# Side-chain swaps in a minibinder against a Hymenobacter PfkB domain protein

The starting design is a 68-residue minibinder modelled against a carbohydrate kinase PfkB domain-containing protein from Hymenobacter. All structures and binding effects come from a computer model's assessment of the interface, not from measurement.

Target sequence: MLPDGRQPGGAPFNVARHLRQLGQPVQLISRVGDDELGTDLLEQLAAQGLGQELIQRSQTHLTGVVKVTLRHGRTTYKVVEPVAWDYLQHTDELRDTVAGARMLVYGSVAARSLATRETLYRLLQVAPYKVFDVNMRAPHYTRSVVQYLLRQADLVKLNEAELTEIMGWLGQPATPATALPWLAAHFGLQAVCLTRGAAGATLWHGGHLLEQPGFAVAVQDTLGSSDAFLAALLADWPTASPAASLRRACAAAALVATHRGAAPLSETAILDLTG

Starting binder: RELSFEEQKAQRRRELEEFDREYEELKRRLERLRRRGDPRYREVRRESLVLEYEADDFARQGREGQLR

Folding the sequences together gives this model.
Amino acid sequence: MLPDGRQPGGAPFNVARHLRQLGQPVQLISRVGDDELGTDLLEQLAAQGLGQELIQRSQTHLTGVVKVTLRHGRTTYKVVEPVAWDYLQHTDELRDTVAGARMLVYGSVAARSLATRETLYRLLQVAPYKVFDVNMRAPHYTRSVVQYLLRQADLVKLNEAELTEIMGWLGQPATPATALPWLAAHFGLQAVCLTRGAAGATLWHGGHLLEQPGFAVAVQDTLGSSDAFLAALLADWPTASPAASLRRACAAAALVATHRGAAPLSETAILDLTG
Amino acid sequence: RELSFEEQKAQRRRELEEFDREYEELKRRLERLRRRGDPRYREVRRESLVLEYEADDFARQGREGQLR
């Protein structure tokens, strides 16, 4: 059976699914259409043990889709707009729920539209801890919006291409050893996590740079590896042992990369890989 | 002229049907290549076609305090 075809997805959904698999309480905040795919997504949330209490239904916009094609080693993405989650409505219930949460995790793509961006900005004012998964997807970001989202964050996770682009905007070198502490000072961040694919990850936290080499695995598919990384990093965050958390996050990403399609995570599998 | 929500849903259904046809064609092509022992099988097997439907937004909760 092929793992491809119609699938529920998106970075937010995948991170939530993995957090749930790691035993963490999590709620997805989104808006879907009152349509076939929206109903299917709600069913998939239930199948994953995820609540749908913070999922809004739209009678004016369809459920979001991304078309992904891999041909001749080339991956292409088509992100449709506008869609239902571009119009997430602020509510007192949403605000109160976010205010009582341990953390709010957000990305740059959600801020592409004015409506959802305004809702997000209001939630960032009440969230006790703010995790920015940079996740830049052209043309769905601007320099000004990304810099504002960086300034709101407590923890930032980004990859090498994103670091290079952001540091270029700021006229600064992108060498990780200088760039990560510089970003932390410039934007007021408590932690900055740089993912480096197969090479592993670098974490700046508490005045220290921590390195974790990647795990050697038989790679099948790297789609979704960064979402697994973030879920495993956050599962025990904030932490007294950032080096251990970074190692588990790298292990989770490697484990997901050994599977094609929606791979499950487990604490046992992560422990086996980390030794 | 703007499409009504019901017209948008009808257009989406046609797009989904087209995607399903493309996906089935890829599966059939893979099976034919496999049966023939065609060397292209390995390259085409690495191809994928995904339609990902999303609740992509912000604001995931990751700890206690998210429960009702």

The binder's first helix lies along the target's N-terminal stretch and its L37 and L62. Binder strand 1 forms backbone hydrogen bonds with target G5, Q7 and G9 on one side and V66, V68 and L70 on the other. A loop then leads into strand 2, which pairs with target V105.

Each variant is compared with the parent sequence, meaning the best design so far. All swaps are in the binder.

## 1. K9N and Y23M

Predicted affinity falls sharply with K9N and Y23M. In the parent's first helix, K9 rests against target D35, and Y23 covers target D4 and G5. The variant has no reliable pose, so losing the charge, the ring or both could be responsible.

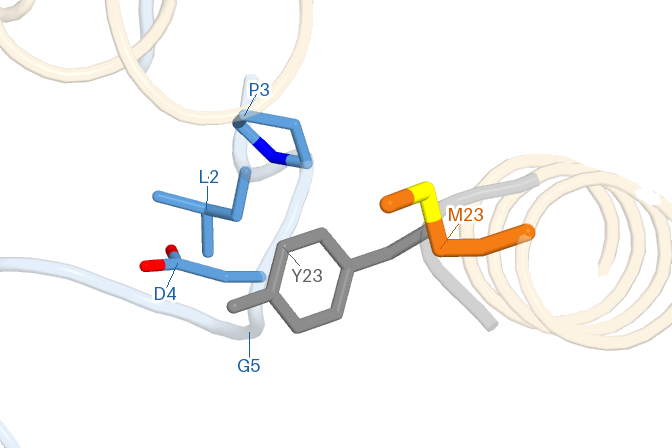
Y23M near target L2, P3, D4 and G5, with the old side chain gray, the new one orange and target residues blue. Only one of the repeated predictions is pictured each time, with dashes for its possible hydrogen bonds; the text goes by what most predictions agree on, which may be fewer bonds.

## 2. Q8L, D56P and R68S

Q8L, D56P and R68S together score about level with the parent sequence. Helix residue 8 touches target L62 either way. In the loop, P56 keeps the contact with target W85 and adds S30 and A110, while the tail loses only a glancing contact with target E53. The swaps seem tolerated, though their effects could cancel.

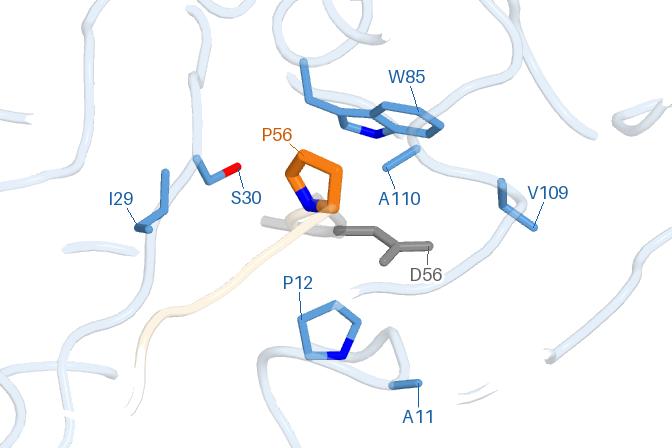
D56P beside target S30, W85 and A110.

## 3. R12E and R46K

With R12E and R46K, the variant scores far below the parent and cannot be placed confidently. Binder R12, in the first helix, lies across target L37, L62 and V65 and hydrogen-bonds to the T63 backbone. Glutamate is shorter and cannot donate that bond. R46, in the second helix, only grazes the target, making R12E the likelier cause, though it is not isolated.

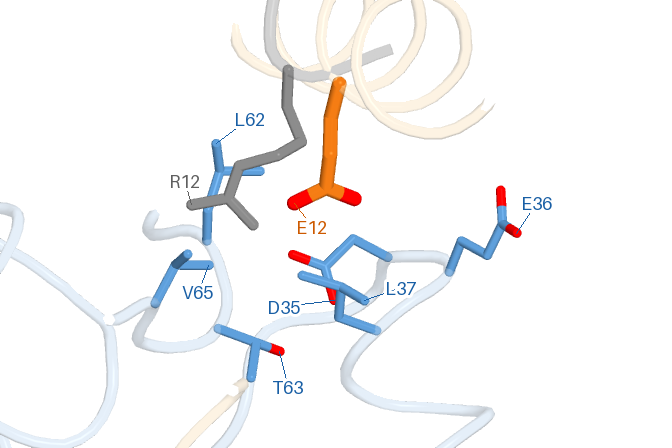
R12E among target L37, L62, T63 and V65.

## 4. V50I and E52Y

Predicted affinity rises with V50I and E52Y. Both strand 1 positions keep their backbone bonds. I50 adds target Q7 to valine's contact with D4. Where E52 touched target G9, Y52 reaches Q7, V68 and L223. Larger, less polar side chains plausibly cover this surface better, although the credit cannot be divided. Both swaps carry forward.

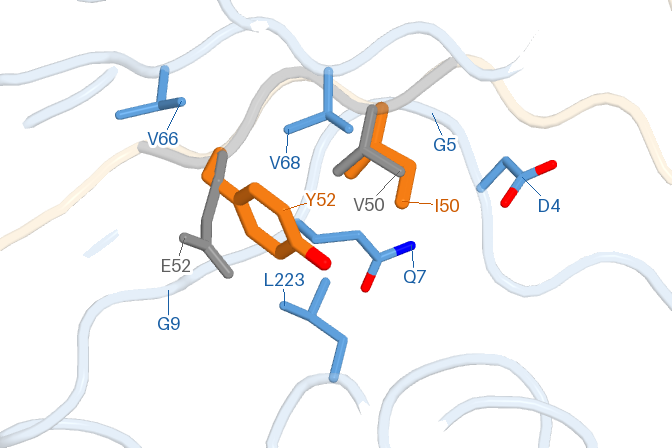
V50I and E52Y with target D4, Q7, V68 and L223.

## 5. F5M and L16Q

The F5M and L16Q variant scores far below its parent. On the first helix, F5 nestles against target D34 and the Q59–L62 loop, while L16 meets target R6 and L37. No dependable pose emerges. Giving up a flat ring and making a nonpolar contact polar could each unsettle the helix.

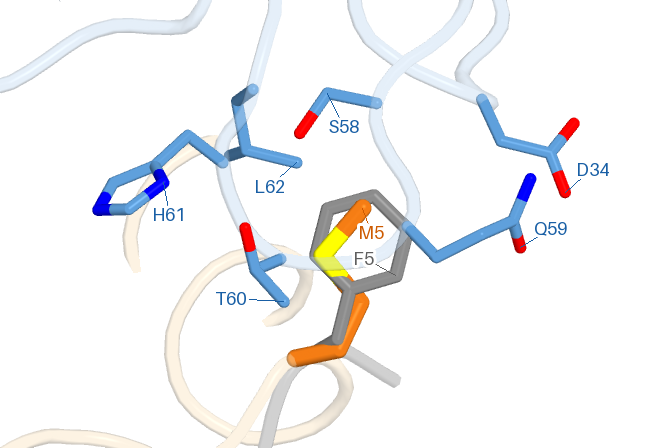
F5M beside target D34, Q59, H61 and L62.

## 6. R63N

R63N alone lowers predicted affinity. Binder R63, in the loop after strand 2, lies against target A101 and R102 and hydrogen-bonds to the G100 and A101 backbone. Asparagine loses those bonds and touches target P25 and R102 instead. A long, positive side chain may suit this site, where backbone carbonyls are within reach.

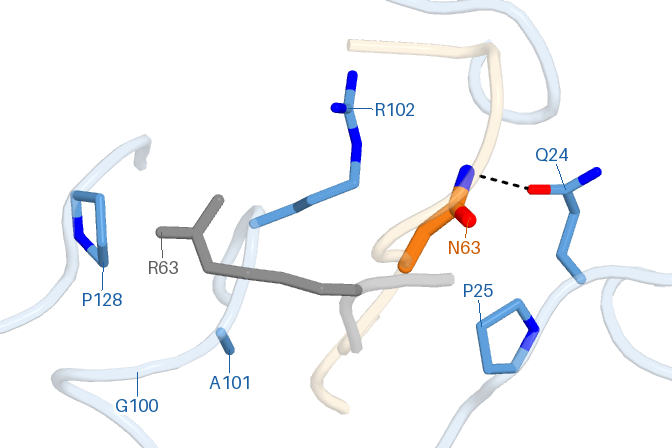
R63N near target P25, G100, A101 and R102.

## 7. L16F, R63Q and L67E

Combining L16F, R63Q and L67E brings a steep fall in predicted affinity, with no trustworthy pose. The swaps put a bulkier helix residue against target R6 and L37, remove the charge near target G100 and A101, and add an acid where the binder's tail touched target P25 and Q27. Any of them could contribute.

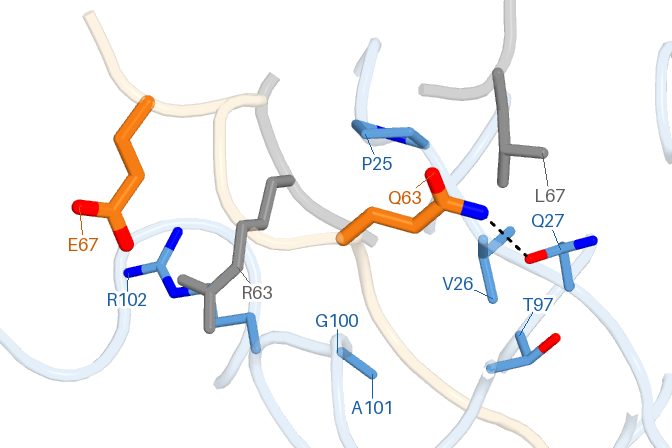
R63Q and L67E near target P25, Q27, A101 and R102.

## 8. A59V

A59V scores above the parent sequence. Alanine in strand 2 offers only backbone pairing with target V105. Valine keeps that pairing and packs against target P12, V15, A16 and V105. It probably fills nonpolar space that alanine leaves open, and its branched shape suits a strand. The swap is kept.

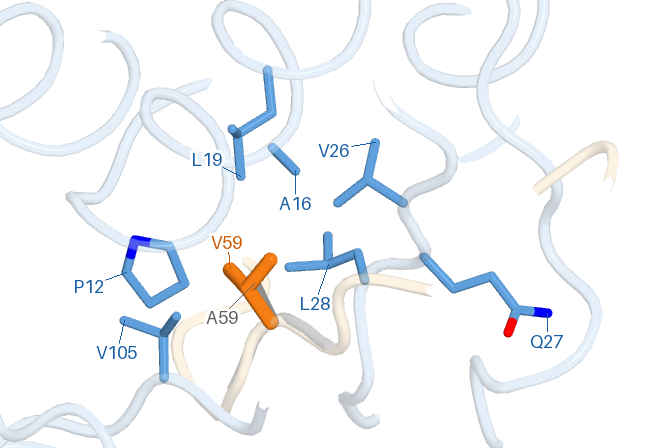
A59V among target P12, A16 and V105.

## 9. S48A, Q61L and R63K

Together, S48A, Q61L and R63K raise predicted affinity. In strand 1, A48 trades a hydrogen bond to target R260 for contact with P3. In strand 2, L61 gives up a hydrogen bond to target Q24 but packs against it and L19, keeping the backbone pairing with R102 and M103.

K63 stays against target A101 and R102 without arginine's hydrogen bonds, so those bonds appear dispensable here. Added nonpolar contact may explain the gain, but no swap is isolated. All three enter the parent sequence.

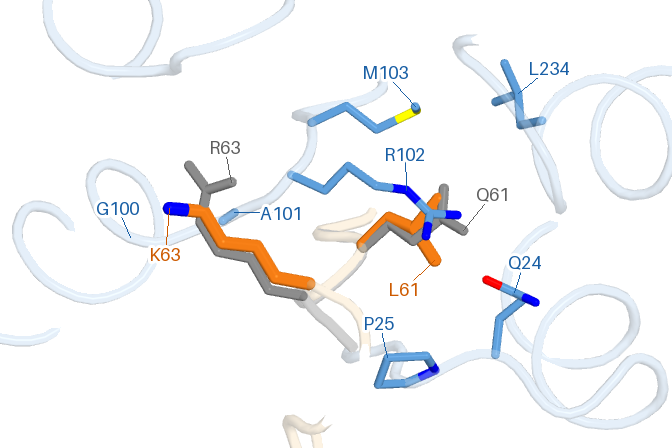
Q61L and R63K with target Q24, A101, R102 and M103.

## 10. L16F and L61Q

Predicted affinity drops heavily with L16F and L61Q, and the pose becomes uncertain. Reverting position 61 removes the leucine beside target L19, but earlier parents docked with glutamine there. That casts suspicion on F16, which may crowd target R6 and L37 and also appears in variant 7.

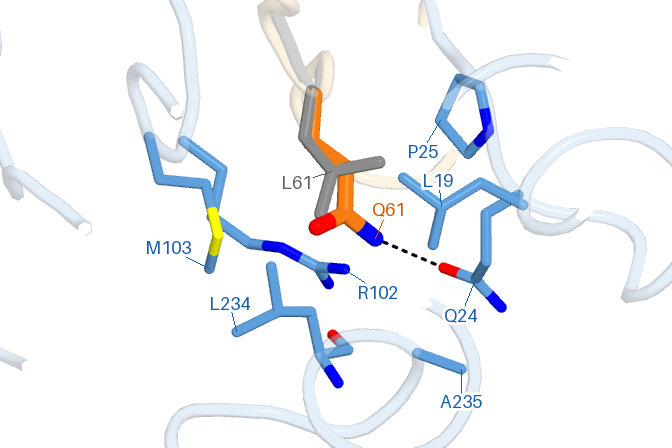
L61Q near target L19, Q24 and M103.

## 11. R12L, F19I and Y23E

R12L, F19I and Y23E leave the variant far below the parent. L12 touches target D35 and L37 but loses L62, V65 and the bond to T63. F19 lay on target G5, R6 and K67, whereas I19 just brushes G5. E23 only skims the target's L2–G5 stretch, where tyrosine packed and hydrogen-bonded. The first helix seems to loosen at all three sites.

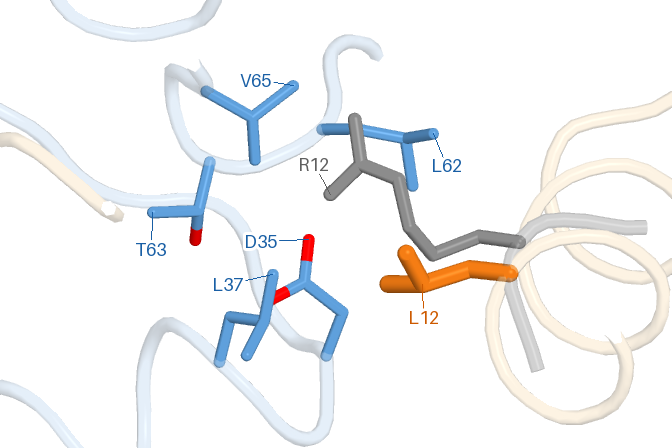
R12L among target L37, L62, T63 and V65.

## 12. A48F

A48F leaves predicted affinity essentially unchanged. The strand 1 backbone bond to target L70 remains, while the side chain exchanges target P3 for V68, T69 and L70. This position evidently has room for a ring, but the extra contact brings no clear benefit. Alanine stays.

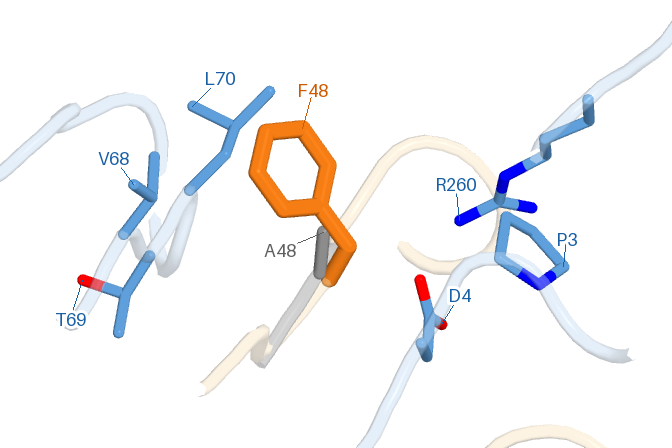
A48F near target P3, V68, T69 and L70.

## 13. Y53W

Y53W scores far below the parent sequence. Tyrosine, at the end of strand 1, fits among target R6, Q7, P8, L37, D40, L41 and Q44. Tryptophan keeps most of these, trades Q44 for T63 and adds a hydrogen bond to the L37 backbone. The contacts do not explain so large a fall, though the bigger ring may strain a snug site.

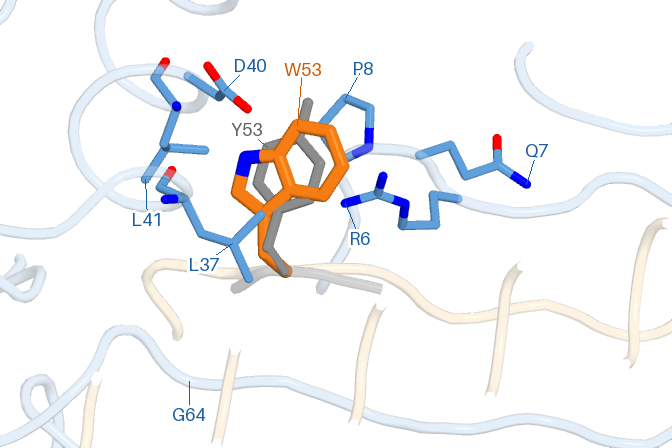
Y53W among target R6, P8, L37, D40 and L41.

## 14. R12I and L61Q

Pairing R12I with L61Q cuts predicted affinity sharply and leaves no convincing pose. Isoleucine cannot supply arginine's reach or its bond to target T63, and glutamine removes the leucine next to target L19. Since earlier parents tolerate Q61, position 12 is the stronger suspect, consistent with variants 3 and 11.

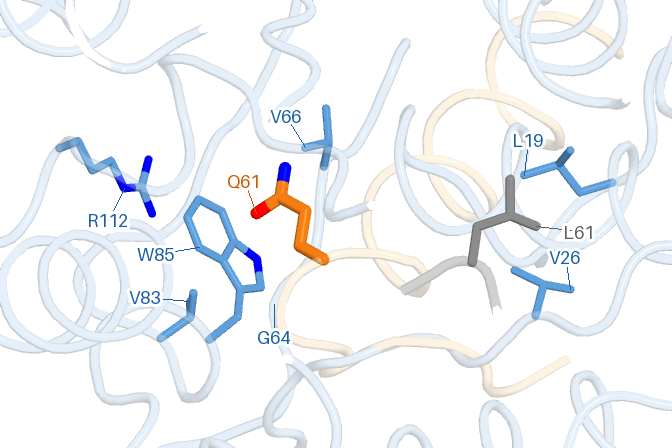
L61Q with the variant laid onto the parent's pose, showing target L19, V26, G64, V66 and W85.

## 15. D57T and F58Q

With D57T and F58Q, predicted affinity falls a long way. Loop residue D57 hydrogen-bonds to target S30, whereas threonine bonds to the I29 backbone. F58 starts strand 2 among target I29, L88, Y106, A110, T116, L120 and L123. Glutamine keeps the backbone pairing but loses L88, A110, T116 and L123. A polar amide probably suits this largely nonpolar pocket poorly, though either swap could be costly.

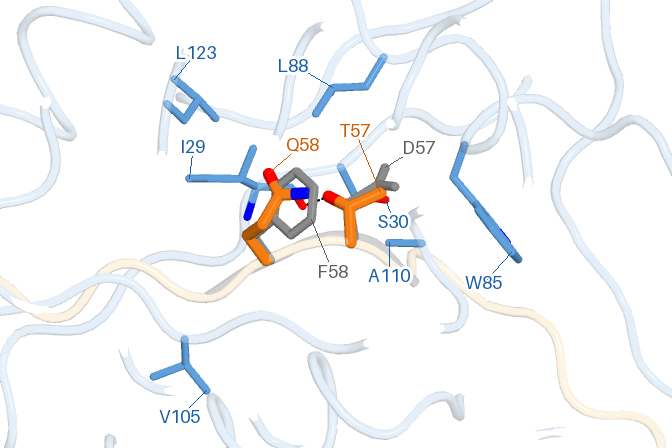
D57T and F58Q with target I29, S30, L88, A110 and L123.

## 16. D57I

On its own, D57I scores far below the parent. Isoleucine still touches target S30, W85 and L88 and adds A110 and T116, but loses the hydrogen bond to S30. Neighbouring binder F58 also loses target T116. As with threonine, a branched, neutral side chain may disturb a loop geometry that aspartate supports.

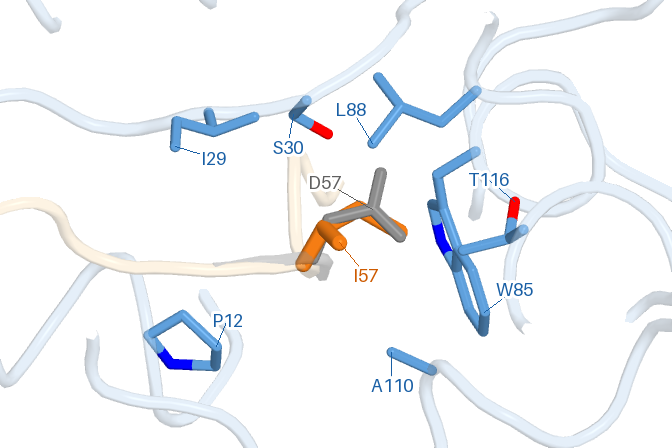
D57I beside target S30, W85, L88, A110 and T116.

## 17. L61I

Predicted affinity holds about steady with L61I. Isoleucine preserves the strand 2 backbone pairing and the packing on target L19 and M103, exchanging side-chain contact with Q24 and R102 for L234. Either aliphatic shape appears to fit, and leucine is retained.

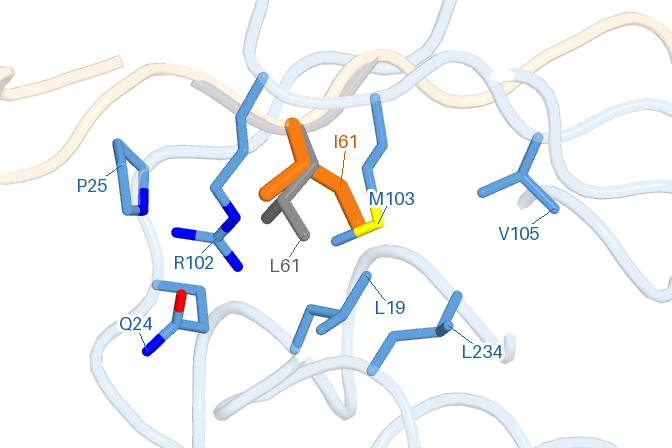
L61I near target L19, M103 and L234.

## The best design and what the target wants

Variant 9 is the best overall. It carries S48A, V50I, E52Y, A59V, Q61L and R63K, and scores far above the starting design with a confidently predicted interface.

Final binder: RELSFEEQKAQRRRELEEFDREYEELKRRLERLRRRGDPRYREVRREALILYYEADDFVRLGKEGQLR

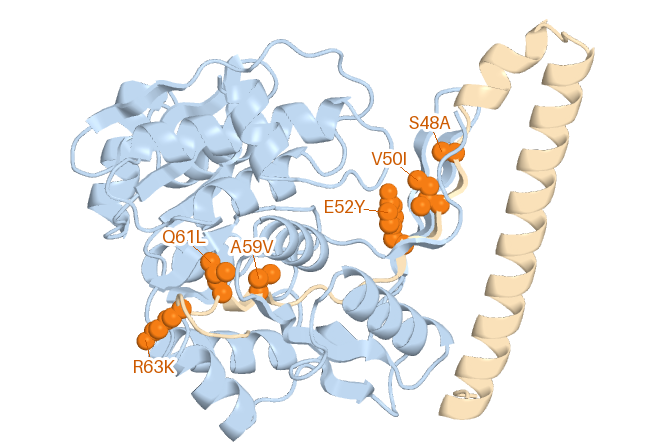
The final complex, with the target pale blue, the binder pale orange and side chains that differ from the start as orange spheres.

The predictions favor two binder strands that pair with the target's backbone and cover nearby surfaces with mostly nonpolar side chains. Valine at binder position 59, facing target P12, V15 and A16, is the one gain traced to a single swap. I50 and Y52 help as a pair, position 61 accepts leucine or isoleucine, and position 48 is permissive.

Around the loop between the strands, the model prefers Y53 to tryptophan and a hydrogen-bonding D57 to isoleucine. F58 appears well matched to the pocket lined by target I29, L120 and L123. Further along, position 63 seems to suit a long, positive side chain.

On the first helix, the predictions favor keeping R12 for its reach to target T63, L16 against target L37, and the rings of F5, F19 and Y23, although these are only ever changed in combination. Avoid stripping down that helix face, putting polar residues into nonpolar pockets, or assuming that more bulk and more contacts will raise predicted affinity.